Target, a DUF4174 domain-containing protein from Ectothiorhodospiraceae: MASILVLATLVEASAAAREADRFLDDSLWTRRTILAFAPAGAPEIDELKAIVAARSCAVDDRDLDIFVITLDSIRKIDSDAPSLAGESPEDLRAAYAADDKRFEMVLIGKDGGIKARSLNLSDFADFFALIDTMPMRRAEIAERGPGCASNREVGPIRPTLPTR

Starting design, a 74-residue minibinder: RFRELTEFMKKFDPEEGTEEELEEFFEAQEEFAEEFGVDLEKVRELQEEFLKAFKSIDYPEMRRVKRELAELFF

The site spans target loop residues W29, T30, K110 and D111 and a helical stretch from P135 to E143. The binder's first helix reaches both regions, its second lies against the helical stretch, and its fourth helix and terminal F74 meet W29, D111 and M136. All structures and binding effects described here are computed and have not been tested experimentally.

## Round 1: F36V and E71R

Together, F36V and E71R are predicted to weaken binding greatly. In the binder's second helix, F36 rests against target R138, A139 and A142. Valine keeps the backbone hydrogen bond to R138 but otherwise contacts P135, and the binder shifts. In the fourth helix, E71 only grazes target D111 and K115, whereas arginine brings a like charge near K115. Lost packing and repulsion may both contribute, and the parent sequence is kept.

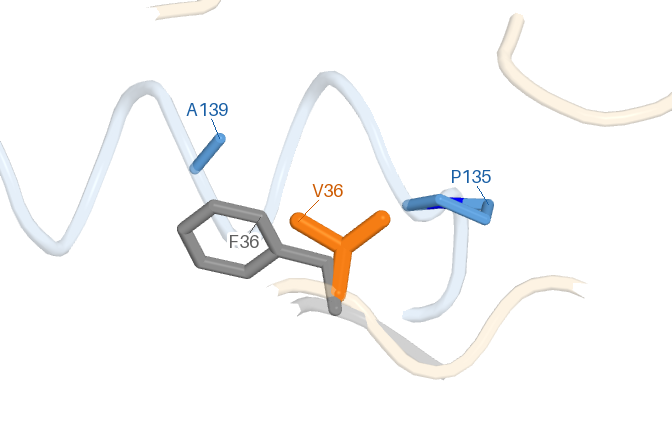
F36V near target P135 and A139, with the old binder overlaid on the new pose (old side chain gray, new orange, target residues blue). Throughout, dashed lines are the polar contacts of just the one model drawn; the text follows the consensus of the predictions, so the two can differ.

## Round 2: F2R and F74Y

With F2R and F74Y, the modelled interaction gets much weaker, and the parent sequence stays. Binder F2 ordinarily touches target M136, A139, E140 and E143, while F74 sits among W29, K110, D111 and M136. The variant cannot be placed reliably, so its contacts are unknown.

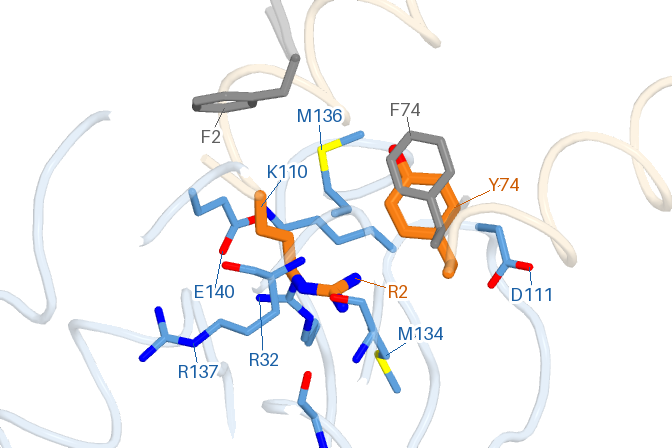
F74Y and F2R overlaid on the earlier pose, with target residues including K110, D111, M136 and E140.

## Round 3: F36K and A70I

The pair F36K and A70I is predicted to diminish binding sharply and is dropped. Lysine could be repelled by target R138, and isoleucine could crowd the spot where binder A70 meets target W29 and D111. With no dependable binding arrangement, both ideas remain conjecture.

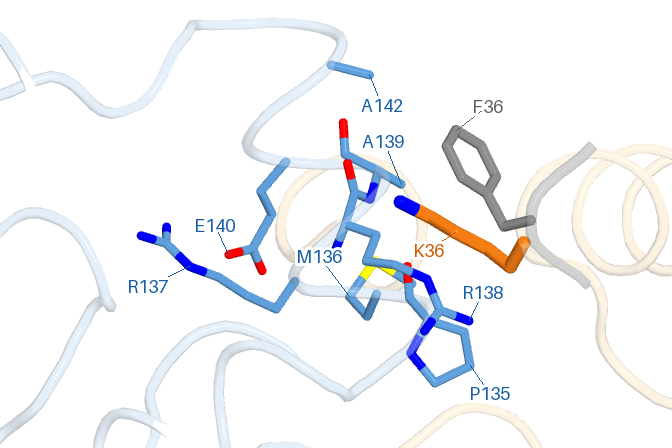
F36K overlaid on the earlier pose, with target P135 through E140 and A142.

## Round 4: K10N

K10N alone is predicted to weaken binding substantially. In the binder's first helix, K10 lies against target W29 and T30. Asparagine still touches W29 and adds a hydrogen bond to it, but the T30 contact disappears, as does the salt bridge from binder R3 to target E143. Lysine's length or charge may matter more than the new bond, and K10 is retained.

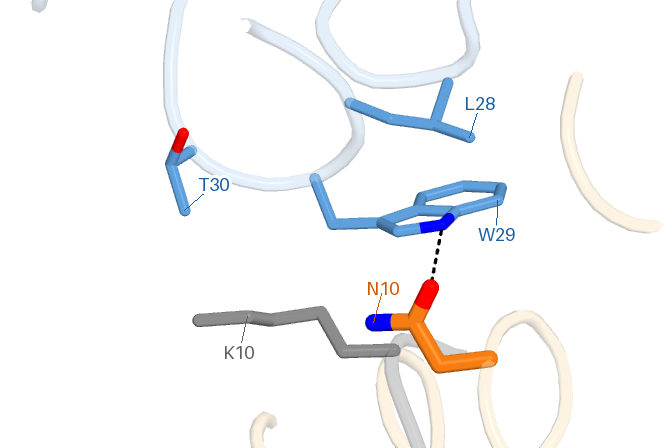
K10N beside target L28, W29 and T30.

## Round 5: L5Y and F74L

Combining L5Y with F74L makes the modelled interaction far weaker. Tyrosine adds bulk where L5, in the binder's first helix, meets target M136, and leucine removes the terminal aromatic ring. No reliable placement emerges to separate their effects, and neither is kept.

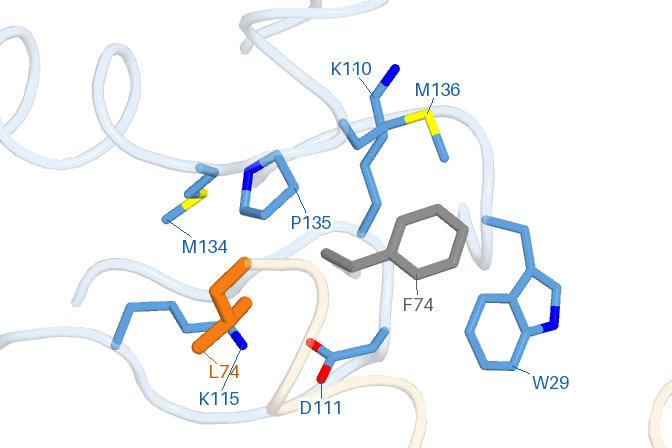
F74L overlaid on the earlier pose, with target residues including W29, K110, D111 and M136.

## Round 6: F2Y and F74E

F2Y with F74E is predicted to diminish binding severely, leaving the parent sequence unchanged. Glutamate might be a poor match for the nonpolar target W29 and M136 and the acidic D111 around binder position 74. The variant's placement is too uncertain to confirm this or to assess the tyrosine.

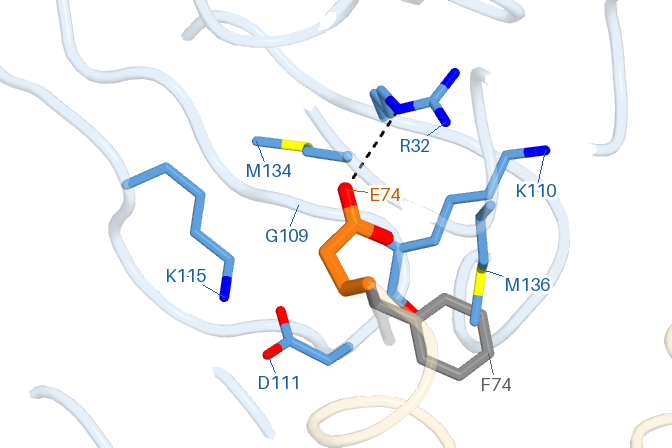
F74E with target residues including K110, D111, K115 and M136.

## Round 7: F36Y and F74A

A large predicted weakening follows F36Y and F74A, and both are discarded. Tyrosine adds a hydroxyl to the ring facing the target helix, while alanine removes most of the side chain that meets target W29 and M136. Again, no trustworthy arrangement is found.

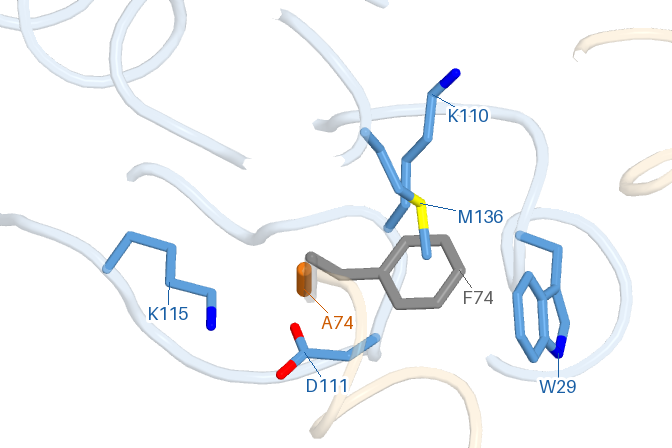
F74A with target W29, K110, D111, K115 and M136.

## Round 8: F74N

On its own, F74N is predicted to weaken binding greatly. Asparagine gives up the contacts with target W29, K110, D111 and M136 and touches M134 instead. The binder shifts, its K10 gaining hydrogen bonds to target D26 and T30 while contacts with target P135 and E143 are lost. F74, which is retained, appears to help hold the binder in position.

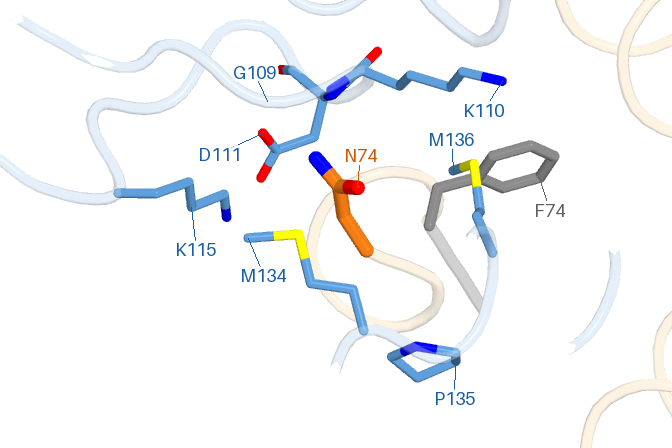
F74N with target residues including K110, D111, M134 and M136.

## Round 9: L5A and K66E

The modelled interaction gets weaker with L5A and K66E. Binder L5 touches target M136, and K66, in the fourth helix, touches target W29. Neither replacement holds a steady contact, and the binder moves. Either loss of packing could be responsible, and the parent sequence stands.

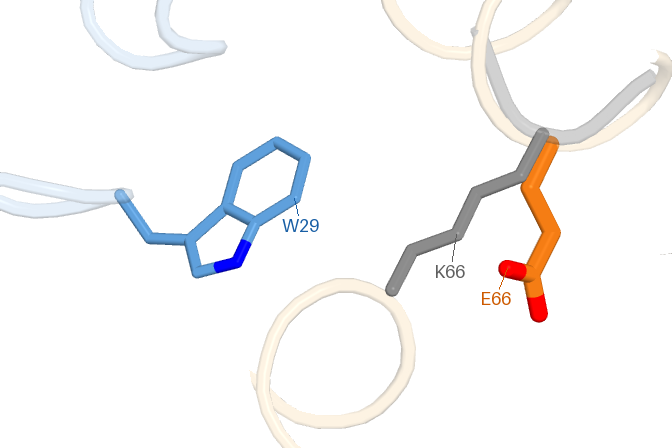
K66E and target W29.

## Round 10: F74L

F74L, now alone, is predicted to diminish binding greatly and is not adopted. Leucine reaches the same target residues as phenylalanine, so those contacts do not explain the result. Elsewhere, binder E71 approaches the like-charged target D111, and the R3 salt bridge to target E143 is lost. The position may need a flat aromatic ring as well as hydrophobicity.

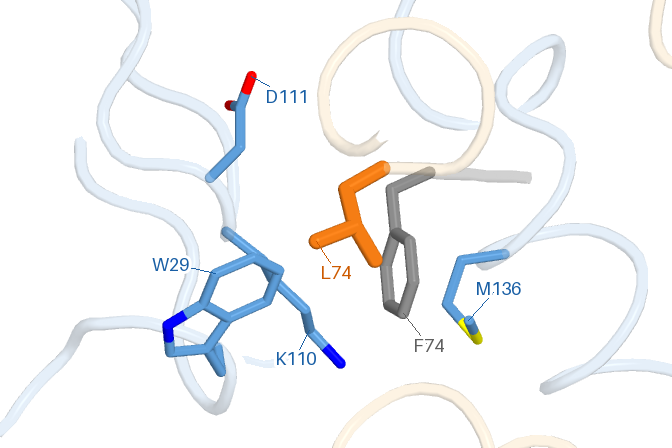
F74L among target W29, K110, D111 and M136.

## Round 11: F73W

F73W leaves predicted binding about the same, so the parent sequence remains. Both residues, at the end of the binder's fourth helix, form a backbone-to-backbone hydrogen bond with target M136, which plausibly explains the tolerance. Binder F2 loses its contacts with target M136, E140 and E143 at no evident net cost.

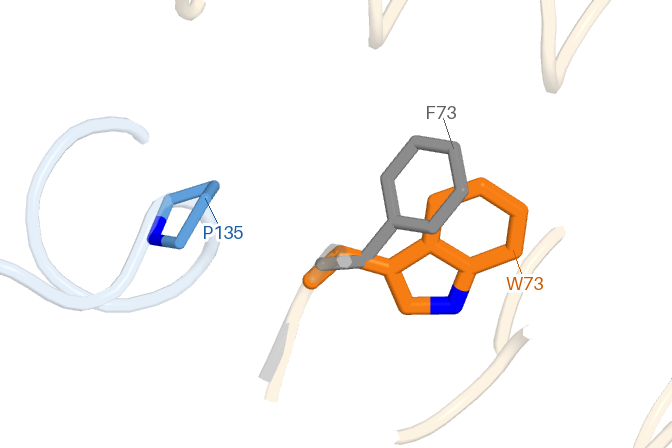
F73W beside target P135.

## Round 12: K10R and E71P

With K10R and E71P, the modelled interaction is essentially unchanged, and neither is carried forward. Arginine keeps the contact with target W29 but not T30, and proline, like glutamate, only brushes target D111 and K115. Since asparagine also lost T30, a long, positively charged side chain may be what matters at binder position 10.

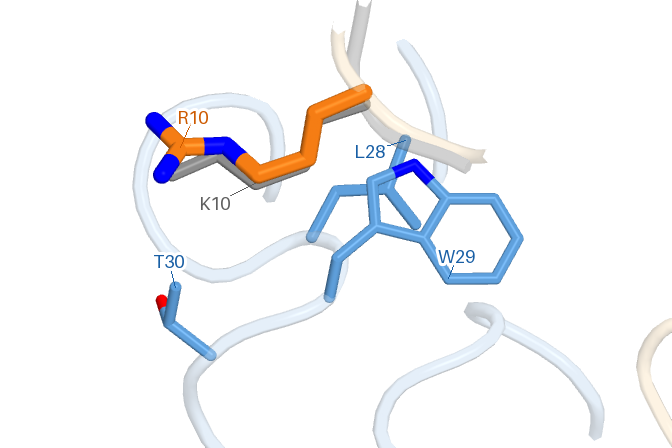
K10R beside target L28, W29 and T30.

## Round 13: R1M and F2S

R1M and F2S together are predicted to boost binding. At the binder's N-terminus, R1 has no stable target contact, whereas M1 forms a backbone hydrogen bond to target E143. S2 sheds the phenylalanine's packing with target A139, E140 and E143, still touches M136, and hydrogen bonds to E143 through both backbone and side chain. These bonds, well suited to a carboxylate, may outweigh the loss of binder R3's salt bridge. The individual contributions are unresolved, and both replacements enter the parent sequence.

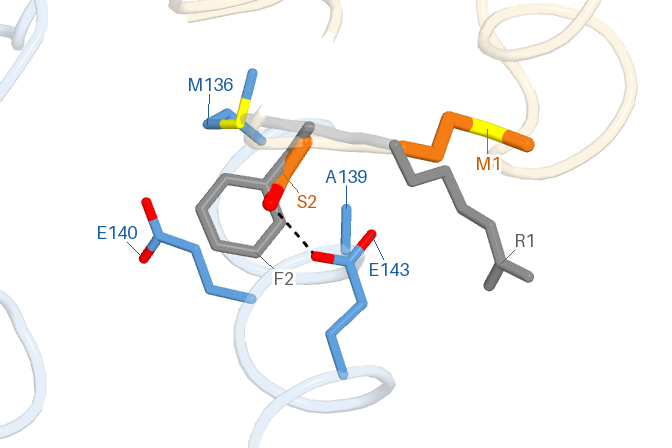
F2S and R1M with target M136, A139, E140 and E143.

## Round 14: F36E

F36E is predicted to weaken binding relative to the updated parent sequence and is set aside. Glutamate keeps the backbone hydrogen bond to target R138 and the A139 contact, and adds a salt bridge to R138. It loses the packing against R138 and A142, however, suggesting that the ring's broad surface is worth more here than a charge pair.

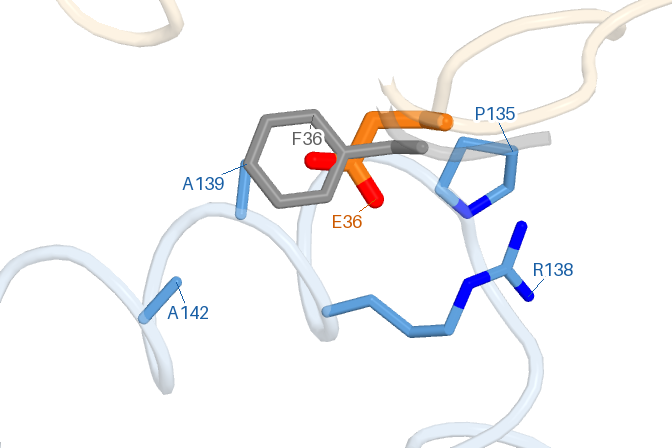
F36E with target P135, R138, A139 and A142.

## Round 15: L5I and M9E

Predicted binding holds roughly steady with L5I and M9E, and the parent sequence is kept. In the binder's first helix, isoleucine preserves leucine's contact with target M136, and glutamate lies against target W29 as methionine does, perhaps through its methylene groups.

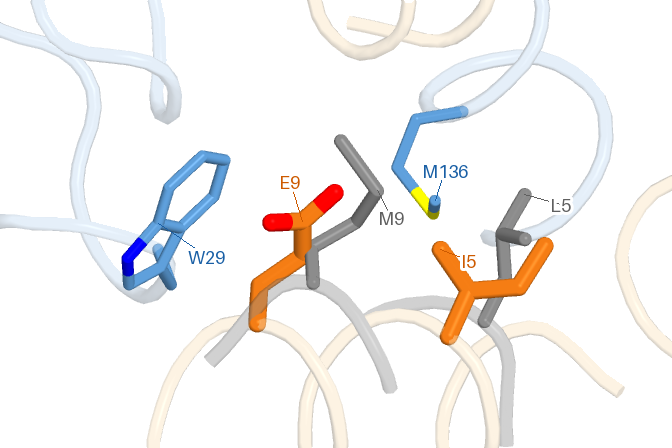
M9E and L5I with target W29 and M136.

## Round 16: M9F

The modelled interaction gets stronger with M9F, which is carried forward. Binder position 9 contacts target W29 both before and after, so no new partner accounts for the gain. A rigid aromatic ring may fit against the tryptophan better than methionine or glutamate does.

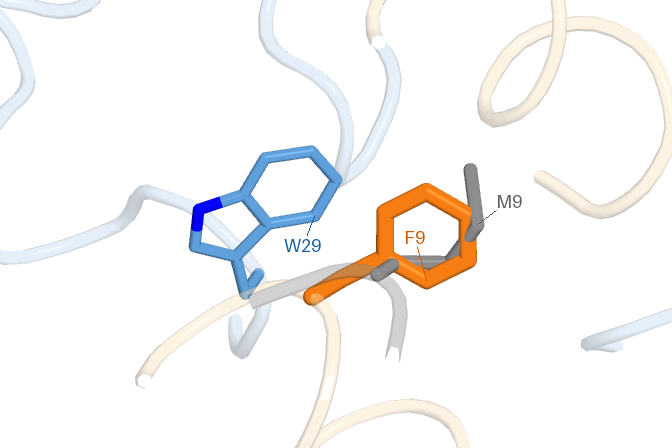
M9F beside target W29.

## Final design and site preferences

The best design carries R1M, F2S and M9F and is predicted to bind much more strongly than the starting design: MSRELTEFFKKFDPEEGTEEELEEFFEAQEEFAEEFGVDLEKVRELQEEFLKAFKSIDYPEMRRVKRELAELFF

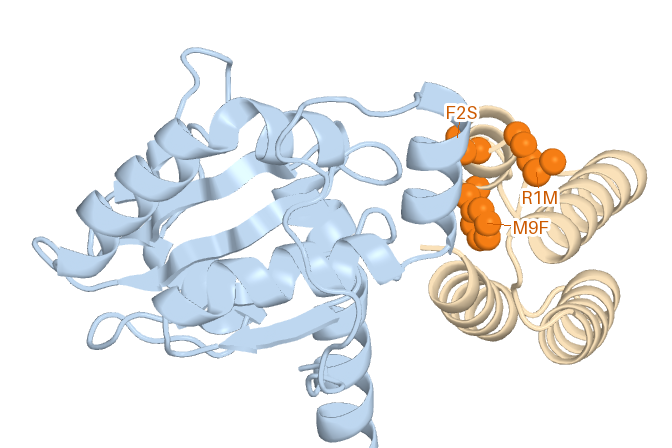
The final complex, with the target pale blue, the binder pale orange and side chains that differ from the start as orange spheres.

The predictions favor aromatic side chains at three binder positions: F9 against target W29, F36 along target R138, A139 and A142, and F74 among target W29, K110, D111 and M136. Binder F32 and V38, never varied, cover target P135. A long basic side chain appears to suit position 10, and a medium-sized aliphatic one suits position 5, beside target M136. At the N-terminus, the predictions favor M1 with a small, polar S2, both hydrogen bonding to target E143. Position 73 contributes through its backbone and accepts either phenylalanine or tryptophan.

The predictions argue against replacing F74, even with leucine, and against exchanging F36's packing for a salt bridge or K10 for a short amide. Like charge near target K115 and added bulk at binder positions 5 and 70 also warrant caution, although these were seen only in paired replacements.